Scientist: What stands out on this target, the transport-associated protein from Caballeronia, is an arginine on a helix, exposed among several other positive side chains. What does a 90-residue minibinder need to offer it? Here are the two chains.

Target sequence: MKTPLTLTAVAATVSLCFAVSGYAQPASEGSTAAASVPSARELRHPSQEDKVLIRTVRRRLARTPGLDPANISVLAHNGVVVLTGSVVSQEQSTLAVSAASQVSNVRNVVDKMTIRAPM
Starting binder: SNKLRDQALDILEEIQYVIFEDEKEELSKKQLRKIYKLFKKLEKVFEKIKSEFSKEAPEVFEELGKLVKKGDKSKRKVASLVNQLYYFLL

Colleague: That arginine is Arg58. Arg55 and Arg59 flank it on the helix, and a strand and loops with Ser73, Thr84 and Arg116 lie nearby. The starting binder meets this surface mainly with its helices 1 and 4. Its Tyr87 hydrogen-bonds to Arg58, while Asp6, Asp10 and Glu13 form salt bridges with Arg55. Both the structures and every verdict on binding here come from computation, not from laboratory measurement.

Scientist: Take the starting binder as the template. The first design carries Tyr17 to Val and Glu23 to Leu. Tyr17, on helix 1, packs against target Leu43 and Arg44; Glu23, in a loop, only grazes Lys112. What happens?

Colleague: The pair is predicted to be neutral, so the template stays. Val17 still covers Leu43 and Arg44, and Leu23 has no steady contact. Probably little changes because the nonpolar contact at 17 survives.

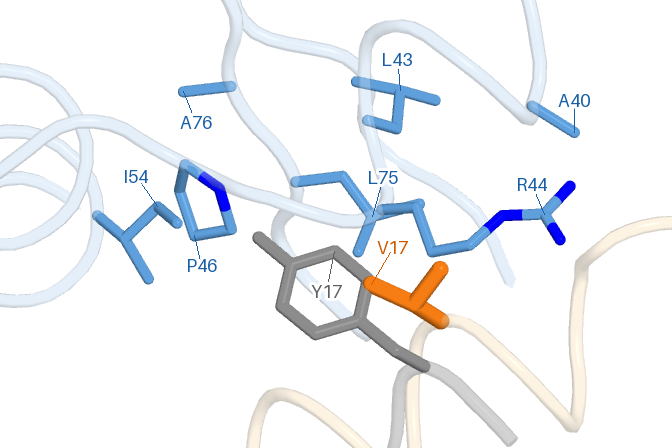
Tyr17 to Val near target Leu43 and Arg44, with the old side chain gray, the new one orange and the target's residues blue. Throughout, dashed lines are the polar contacts of just the one model drawn; a bond that most other predictions lack is treated as absent in the text.

Scientist: Now Asp6 to Glu with Tyr87 to Asp. Asp6 pairs with Arg55; Tyr87, on helix 4, hydrogen-bonds to Arg58 and packs on it, Ala62 and Pro69.

Colleague: This design ranks higher and becomes the template. Glu6 keeps the salt bridge to Arg55, and Asp87 forms one with Arg58. Opposite charge at 87 plausibly helps, though the two substitutions aren't separated. Binder Gln16 also shifts its hydrogen bond from Arg58 to Ser73.

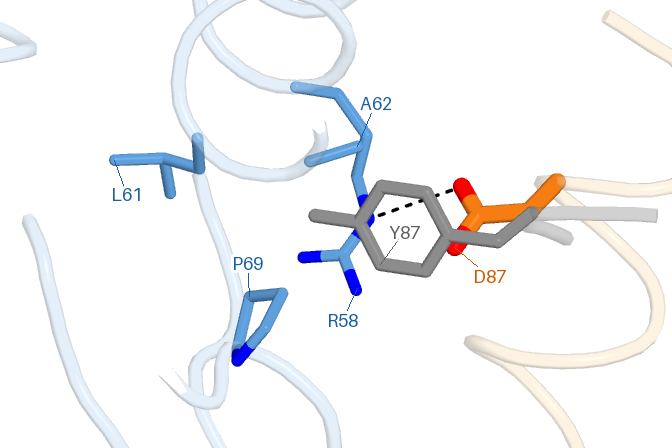
Tyr87 to Asp beside target Arg58, Ala62 and Pro69.

Scientist: What about Glu13 to Lys, Tyr17 to Val and Arg76 to Gln together? Glu13 bridges to Arg55. Tyr17 packs on Leu43, Arg44, Pro46 and Leu75 and hydrogen-bonds to the backbone of Ala76. Arg76 packs on Arg116 despite the like charge.

Colleague: A predicted loss; the template is unchanged. Lys13 moves onto Ile54, Val17 still packs on the Leu43 patch, and Gln76 makes only marginal contacts. Asp10 also loses its bridge to Arg55. A positive charge at 13 probably suits this arginine-rich helix poorly, but the three changes can't be ranked.

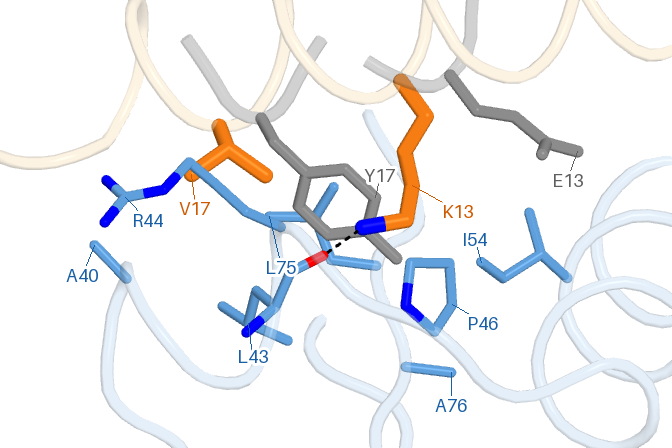
Tyr17 to Val and Glu13 to Lys, with target Leu43, Arg44, Ile54 and Leu75 among the residues drawn.

Scientist: Next, Glu6 to Asp and Asn83 to Tyr. Glu6 bridges to Arg55. Asn83, on helix 4, packs on Arg58, and its side chain hydrogen-bonds to Ser73 and to the backbone of Ala70 and Ile72.

Colleague: This one ranks far lower, and the template holds. Asp6 retains its salt bridge, while Tyr83 merely packs on Pro69 and Ala70. The likely cost is the lost set of polar contacts at 83, although the substitutions came as a pair.

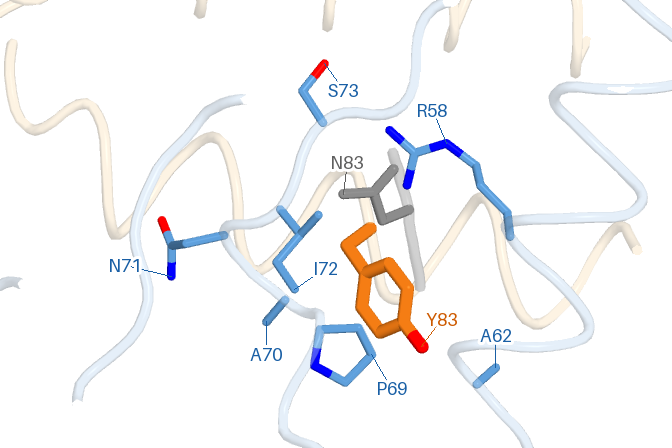
Asn83 to Tyr near target Arg58, Ala70, Ile72 and Ser73.

Scientist: Then Arg76 to Phe with Asp87 to Phe. Arg76 sits against like-charged Arg116, and Asp87 bridges to Arg58.

Colleague: The design is predicted to weaken binding, and the template remains. Phe76 packs on Gly85 and Arg116; Phe87 touches Ala62 but can't replace the salt bridge to Arg58. That lost charge pairing is a reasonable suspect, not a proven one.

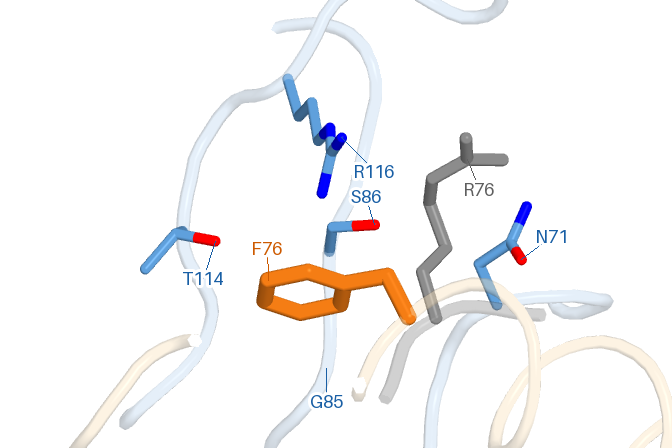
Arg76 to Phe near target Gly85, Ser86 and Arg116.

Scientist: Suppose Arg76 to Phe comes instead with Glu13 to Asn. Glu13 still has its salt bridge with Arg55, and Arg76 still faces Arg116.

Colleague: That combination is predicted to strengthen binding, so it is the new template. Asn13 packs on Ile54, and Phe76 again packs on Gly85 and Arg116. Removing the like charge beside Arg116 may help. Since Phe76 is shared with the previous design, suspicion there shifts towards Phe87, without settling it.

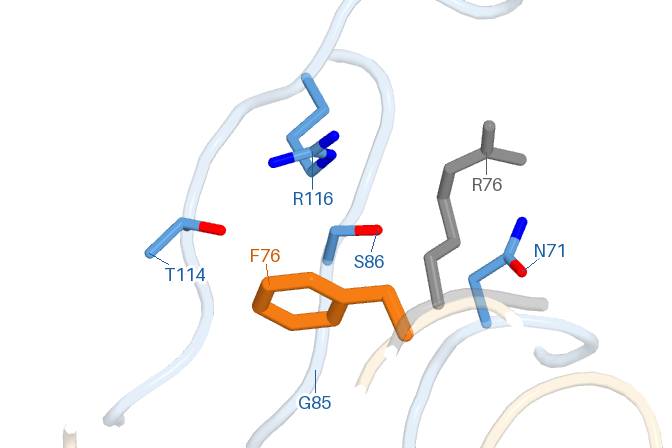
Arg76 to Phe, paired with Glu13 to Asn, near target Gly85, Ser86 and Arg116.

Scientist: In the loop, consider Glu23 to Asp and Glu25 to Trp. Glu23 bridges to Lys112 and Glu25 to Arg116.

Colleague: No real change is predicted, and the template stays. Asp23 keeps the bridge to Lys112. Trp25 swaps its charge pairing for packing on Thr114 and Arg116, which may be a roughly even trade.

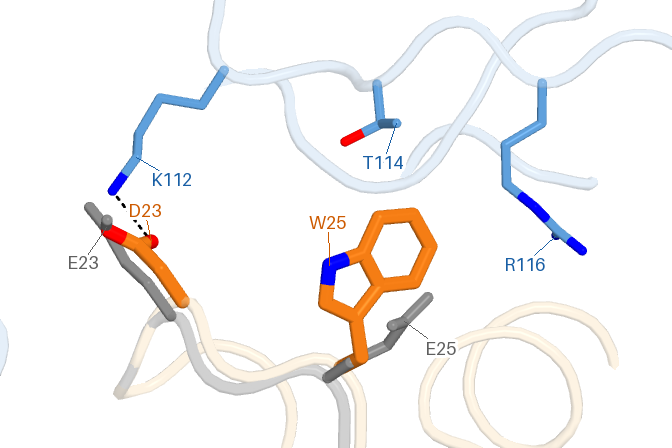
Glu25 to Trp and Glu23 to Asp near target Lys112, Thr114 and Arg116.

Scientist: And Ser80 to Thr with Leu90 to Met? Ser80 hydrogen-bonds to Asn71; Leu90, near the chain's end, packs on Arg55, Arg58 and Arg59.

Colleague: Also predicted to be neutral, so nothing is carried forward. Thr80 keeps the hydrogen bond and Met90 the same three arginines. Each swap preserves the character of its side chain, which probably explains the tie.

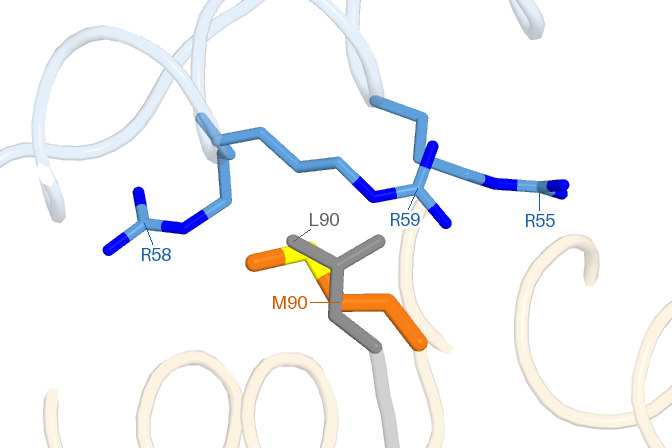
Leu90 to Met over target Arg55, Arg58 and Arg59.

Scientist: Here is a triple: Tyr17 to Phe, Val18 to Ile and Ser74 to Asp. Tyr17 packs on Leu43, Pro46, Ile54 and Leu75 and hydrogen-bonds to the backbone of Ala76. The other two have no steady target contact.

Colleague: A predicted gain, and the triple becomes the template. Phe17 packs on Ala40, Leu43 and Arg44 without the hydrogen bond. Ile18 and Asp74 just graze Arg44 and Arg116. A fully nonpolar ring may suit the patch at 17, but no design isolates it.

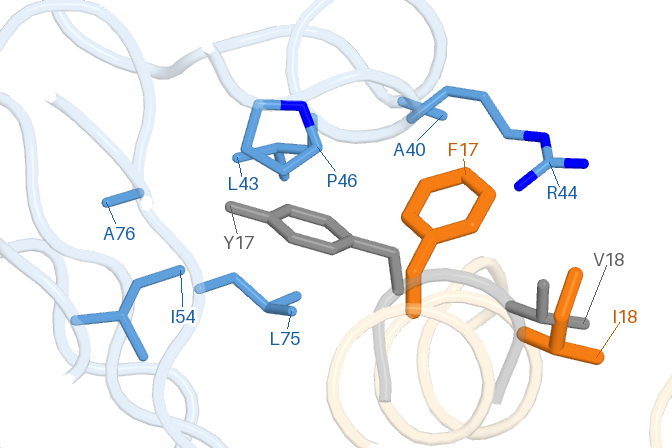
Tyr17 to Phe and Val18 to Ile, with target Ala40, Leu43 and Arg44 among the residues drawn.

Scientist: On helix 1, take Asn2 to Phe and Phe20 to Tyr. Asn2 touches nothing on the target; Phe20 packs on Ser73, Thr84 and Gly85.

Colleague: It ranks far lower, leaving the template in place. Tyr20 packs on the same three residues and Phe2 makes no contact, though Gln16 loses its hydrogen bond to Ser73. The added polar hydroxyl may be unwelcome at 20, but the contacts don't explain so large a drop.

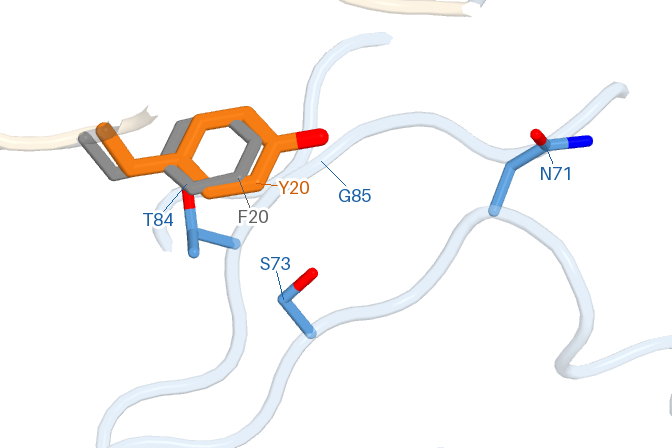
Phe20 to Tyr, paired with Asn2 to Phe, near target Ser73, Thr84 and Gly85.

Scientist: Does Phe20 to Tyr behave differently alongside Gln7 to Lys? Gln7 has no steady target contact.

Colleague: No: the design is again predicted to be strongly deleterious, and the template stands. Tyr20 keeps its packing and Lys7 touches nothing. Gln16's hydrogen bond to Ser73 and Glu23's bridge to Lys112 both disappear, while Asp10 regains one to Arg55. The polarity added at 20 remains only a suspect.

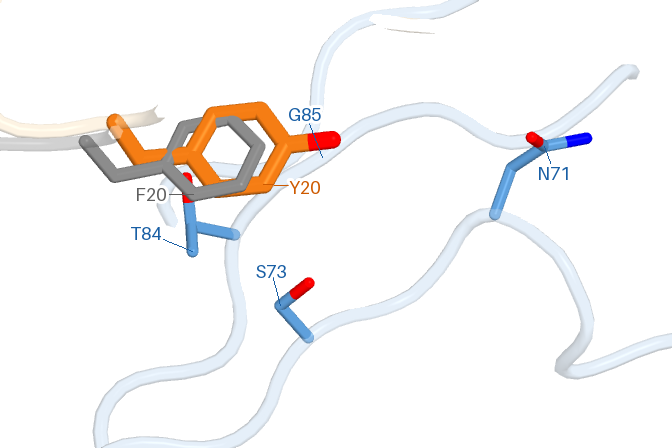
Phe20 to Tyr, paired with Gln7 to Lys, near target Ser73, Thr84 and Gly85.

Scientist: And with Val78 to Ile, on helix 4, where Val78 makes no target contact?

Colleague: Another large predicted loss; the template is kept. Tyr20's contacts match those of Phe20, and Ile78 has none. Phe76 lets go of Gly85 and Ser86, and Gln16 of Ser73. Tyr20 is the shared element, with its extra polarity a possible cause.

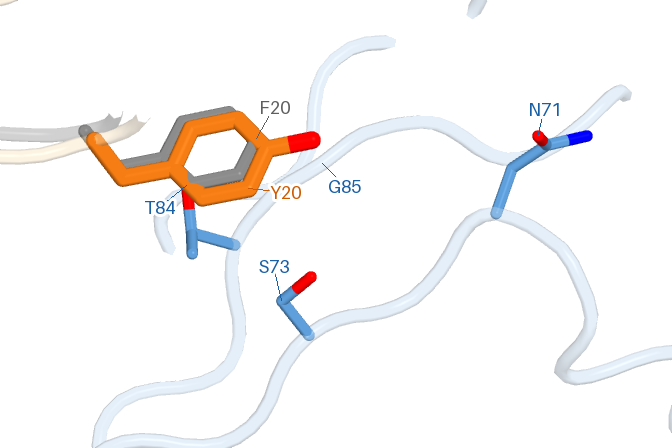
Phe20 to Tyr, paired with Val78 to Ile, near target Ser73, Thr84 and Gly85.

Scientist: Away from the interface, what do Ile35 to Val and Lys55 to Asp do? They sit on helices 2 and 3, with no steady target contact.

Colleague: The design ranks level with the template, which stays. Neither new side chain reaches the target, a plausible reason for the tie.

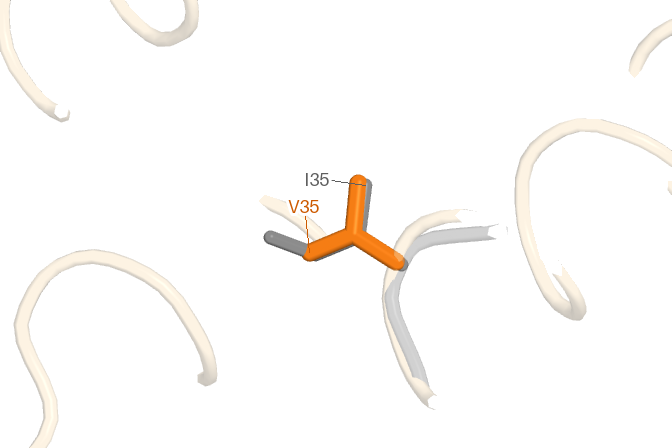
Ile35 to Val on the binder, with no target residue close enough to be drawn.

Scientist: Back at the arginines, there is Glu6 to Arg with Tyr86 to Gln. Glu6 now only grazes Arg55, and Tyr86 packs on Arg58.

Colleague: This is predicted to be deleterious, and the template is retained. Arg6 packs on Arg55 but brings like charge to it; Gln86 still packs on Arg58. Repulsion at 6 and the lost aromatic ring at 86 are both plausible causes.

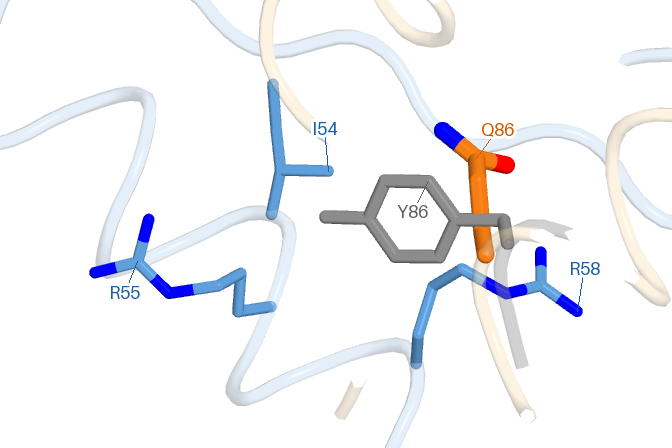
Tyr86 to Gln near target Ile54, Arg55 and Arg58.

Scientist: Now Gln16 to Leu, Phe20 to Tyr and Leu38 to Ala. Gln16 hydrogen-bonds to Ser73, Phe20 packs on Ser73, Thr84 and Gly85, and Leu38 touches nothing.

Colleague: The trio ranks lower, so the template stays. Leu16 packs on Ser73 but can't hydrogen-bond through its side chain, Tyr20 keeps its packing, and Ala38 makes no contact. Losing polarity at 16 may contribute, alongside whatever Tyr20 costs.

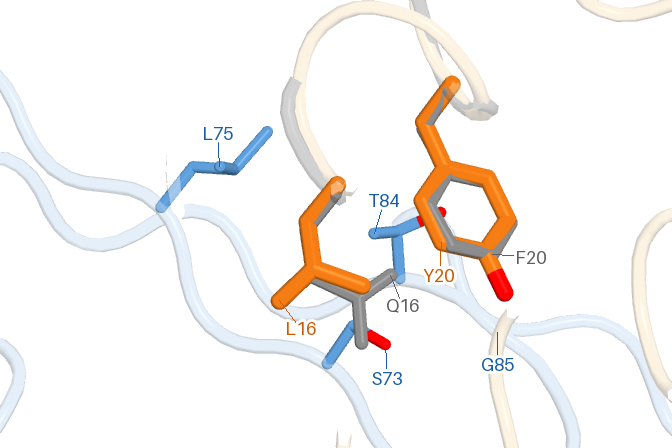
Phe20 to Tyr and Gln16 to Leu near target Ser73, Leu75, Thr84 and Gly85.

Scientist: What if Phe20 to Tyr is joined with Tyr86 to Gln? Phe20 has that same packing, and Tyr86 lies on Arg58.

Colleague: Binding is predicted to weaken greatly, and the template is not replaced. Both new side chains keep their predecessors' contacts, but Asn13 loses Ile54 and Ser80 loses Asn71. Added polarity at 20 and the missing ring at 86 may both matter; the contacts can't divide the blame.

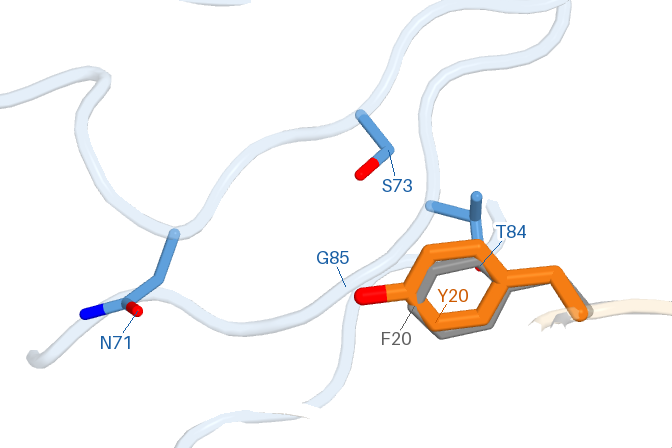
Phe20 to Tyr, paired with Tyr86 to Gln, near target Ser73, Thr84 and Gly85.

Scientist: So which design is the overall best?

Colleague: The one with Phe17, Ile18 and Asp74, which also carries Glu6, Asn13, Phe76 and Asp87. It ranks far higher than the starting binder.

Final design: SNKLREQALDILNEIQFIIFEDEKEELSKKQLRKIYKLFKKLEKVFEKIKSEFSKEAPEVFEELGKLVKKGDKDKFKVASLVNQLYDFLL

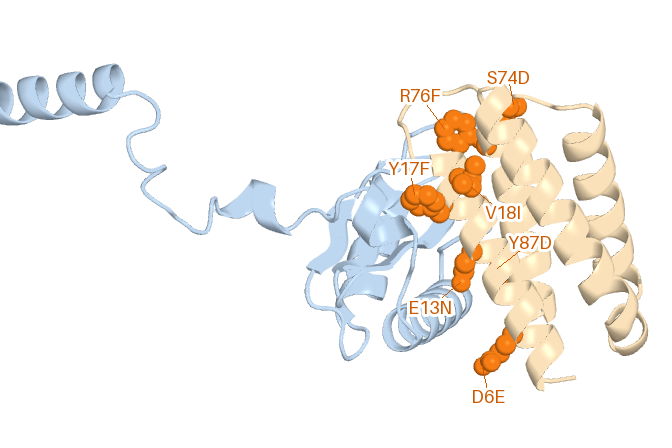
The whole final complex, with the target pale blue, the binder pale orange and the side chains that differ from the start shown as orange spheres.

Scientist: What does this target want from a binder?

Colleague: The predictions favor an acid at 87 for Arg58 and Asn at 83, whose side chain reaches Ser73 and the backbone of Ala70 and Ile72. They favor Phe at 20, since every design with Tyr there ranks lower, though always with another substitution. Phe also appears at 17 and 76 in the best design; 17 tolerates Val in one pairing, and neither Phe is tested alone.

Around these, Gln16 serves Ser73, Tyr86 covers Arg58, and an acid at 23 can pair with Lys112. Ser or Thr works at 80 for Asn71, and Leu or Met at 90 over the arginines. What to avoid is added positive charge at 6 or 13, near Arg55, and the loss of polar side chains at 83 or 16. Those cautions come from combined substitutions, so they remain likely rather than settled.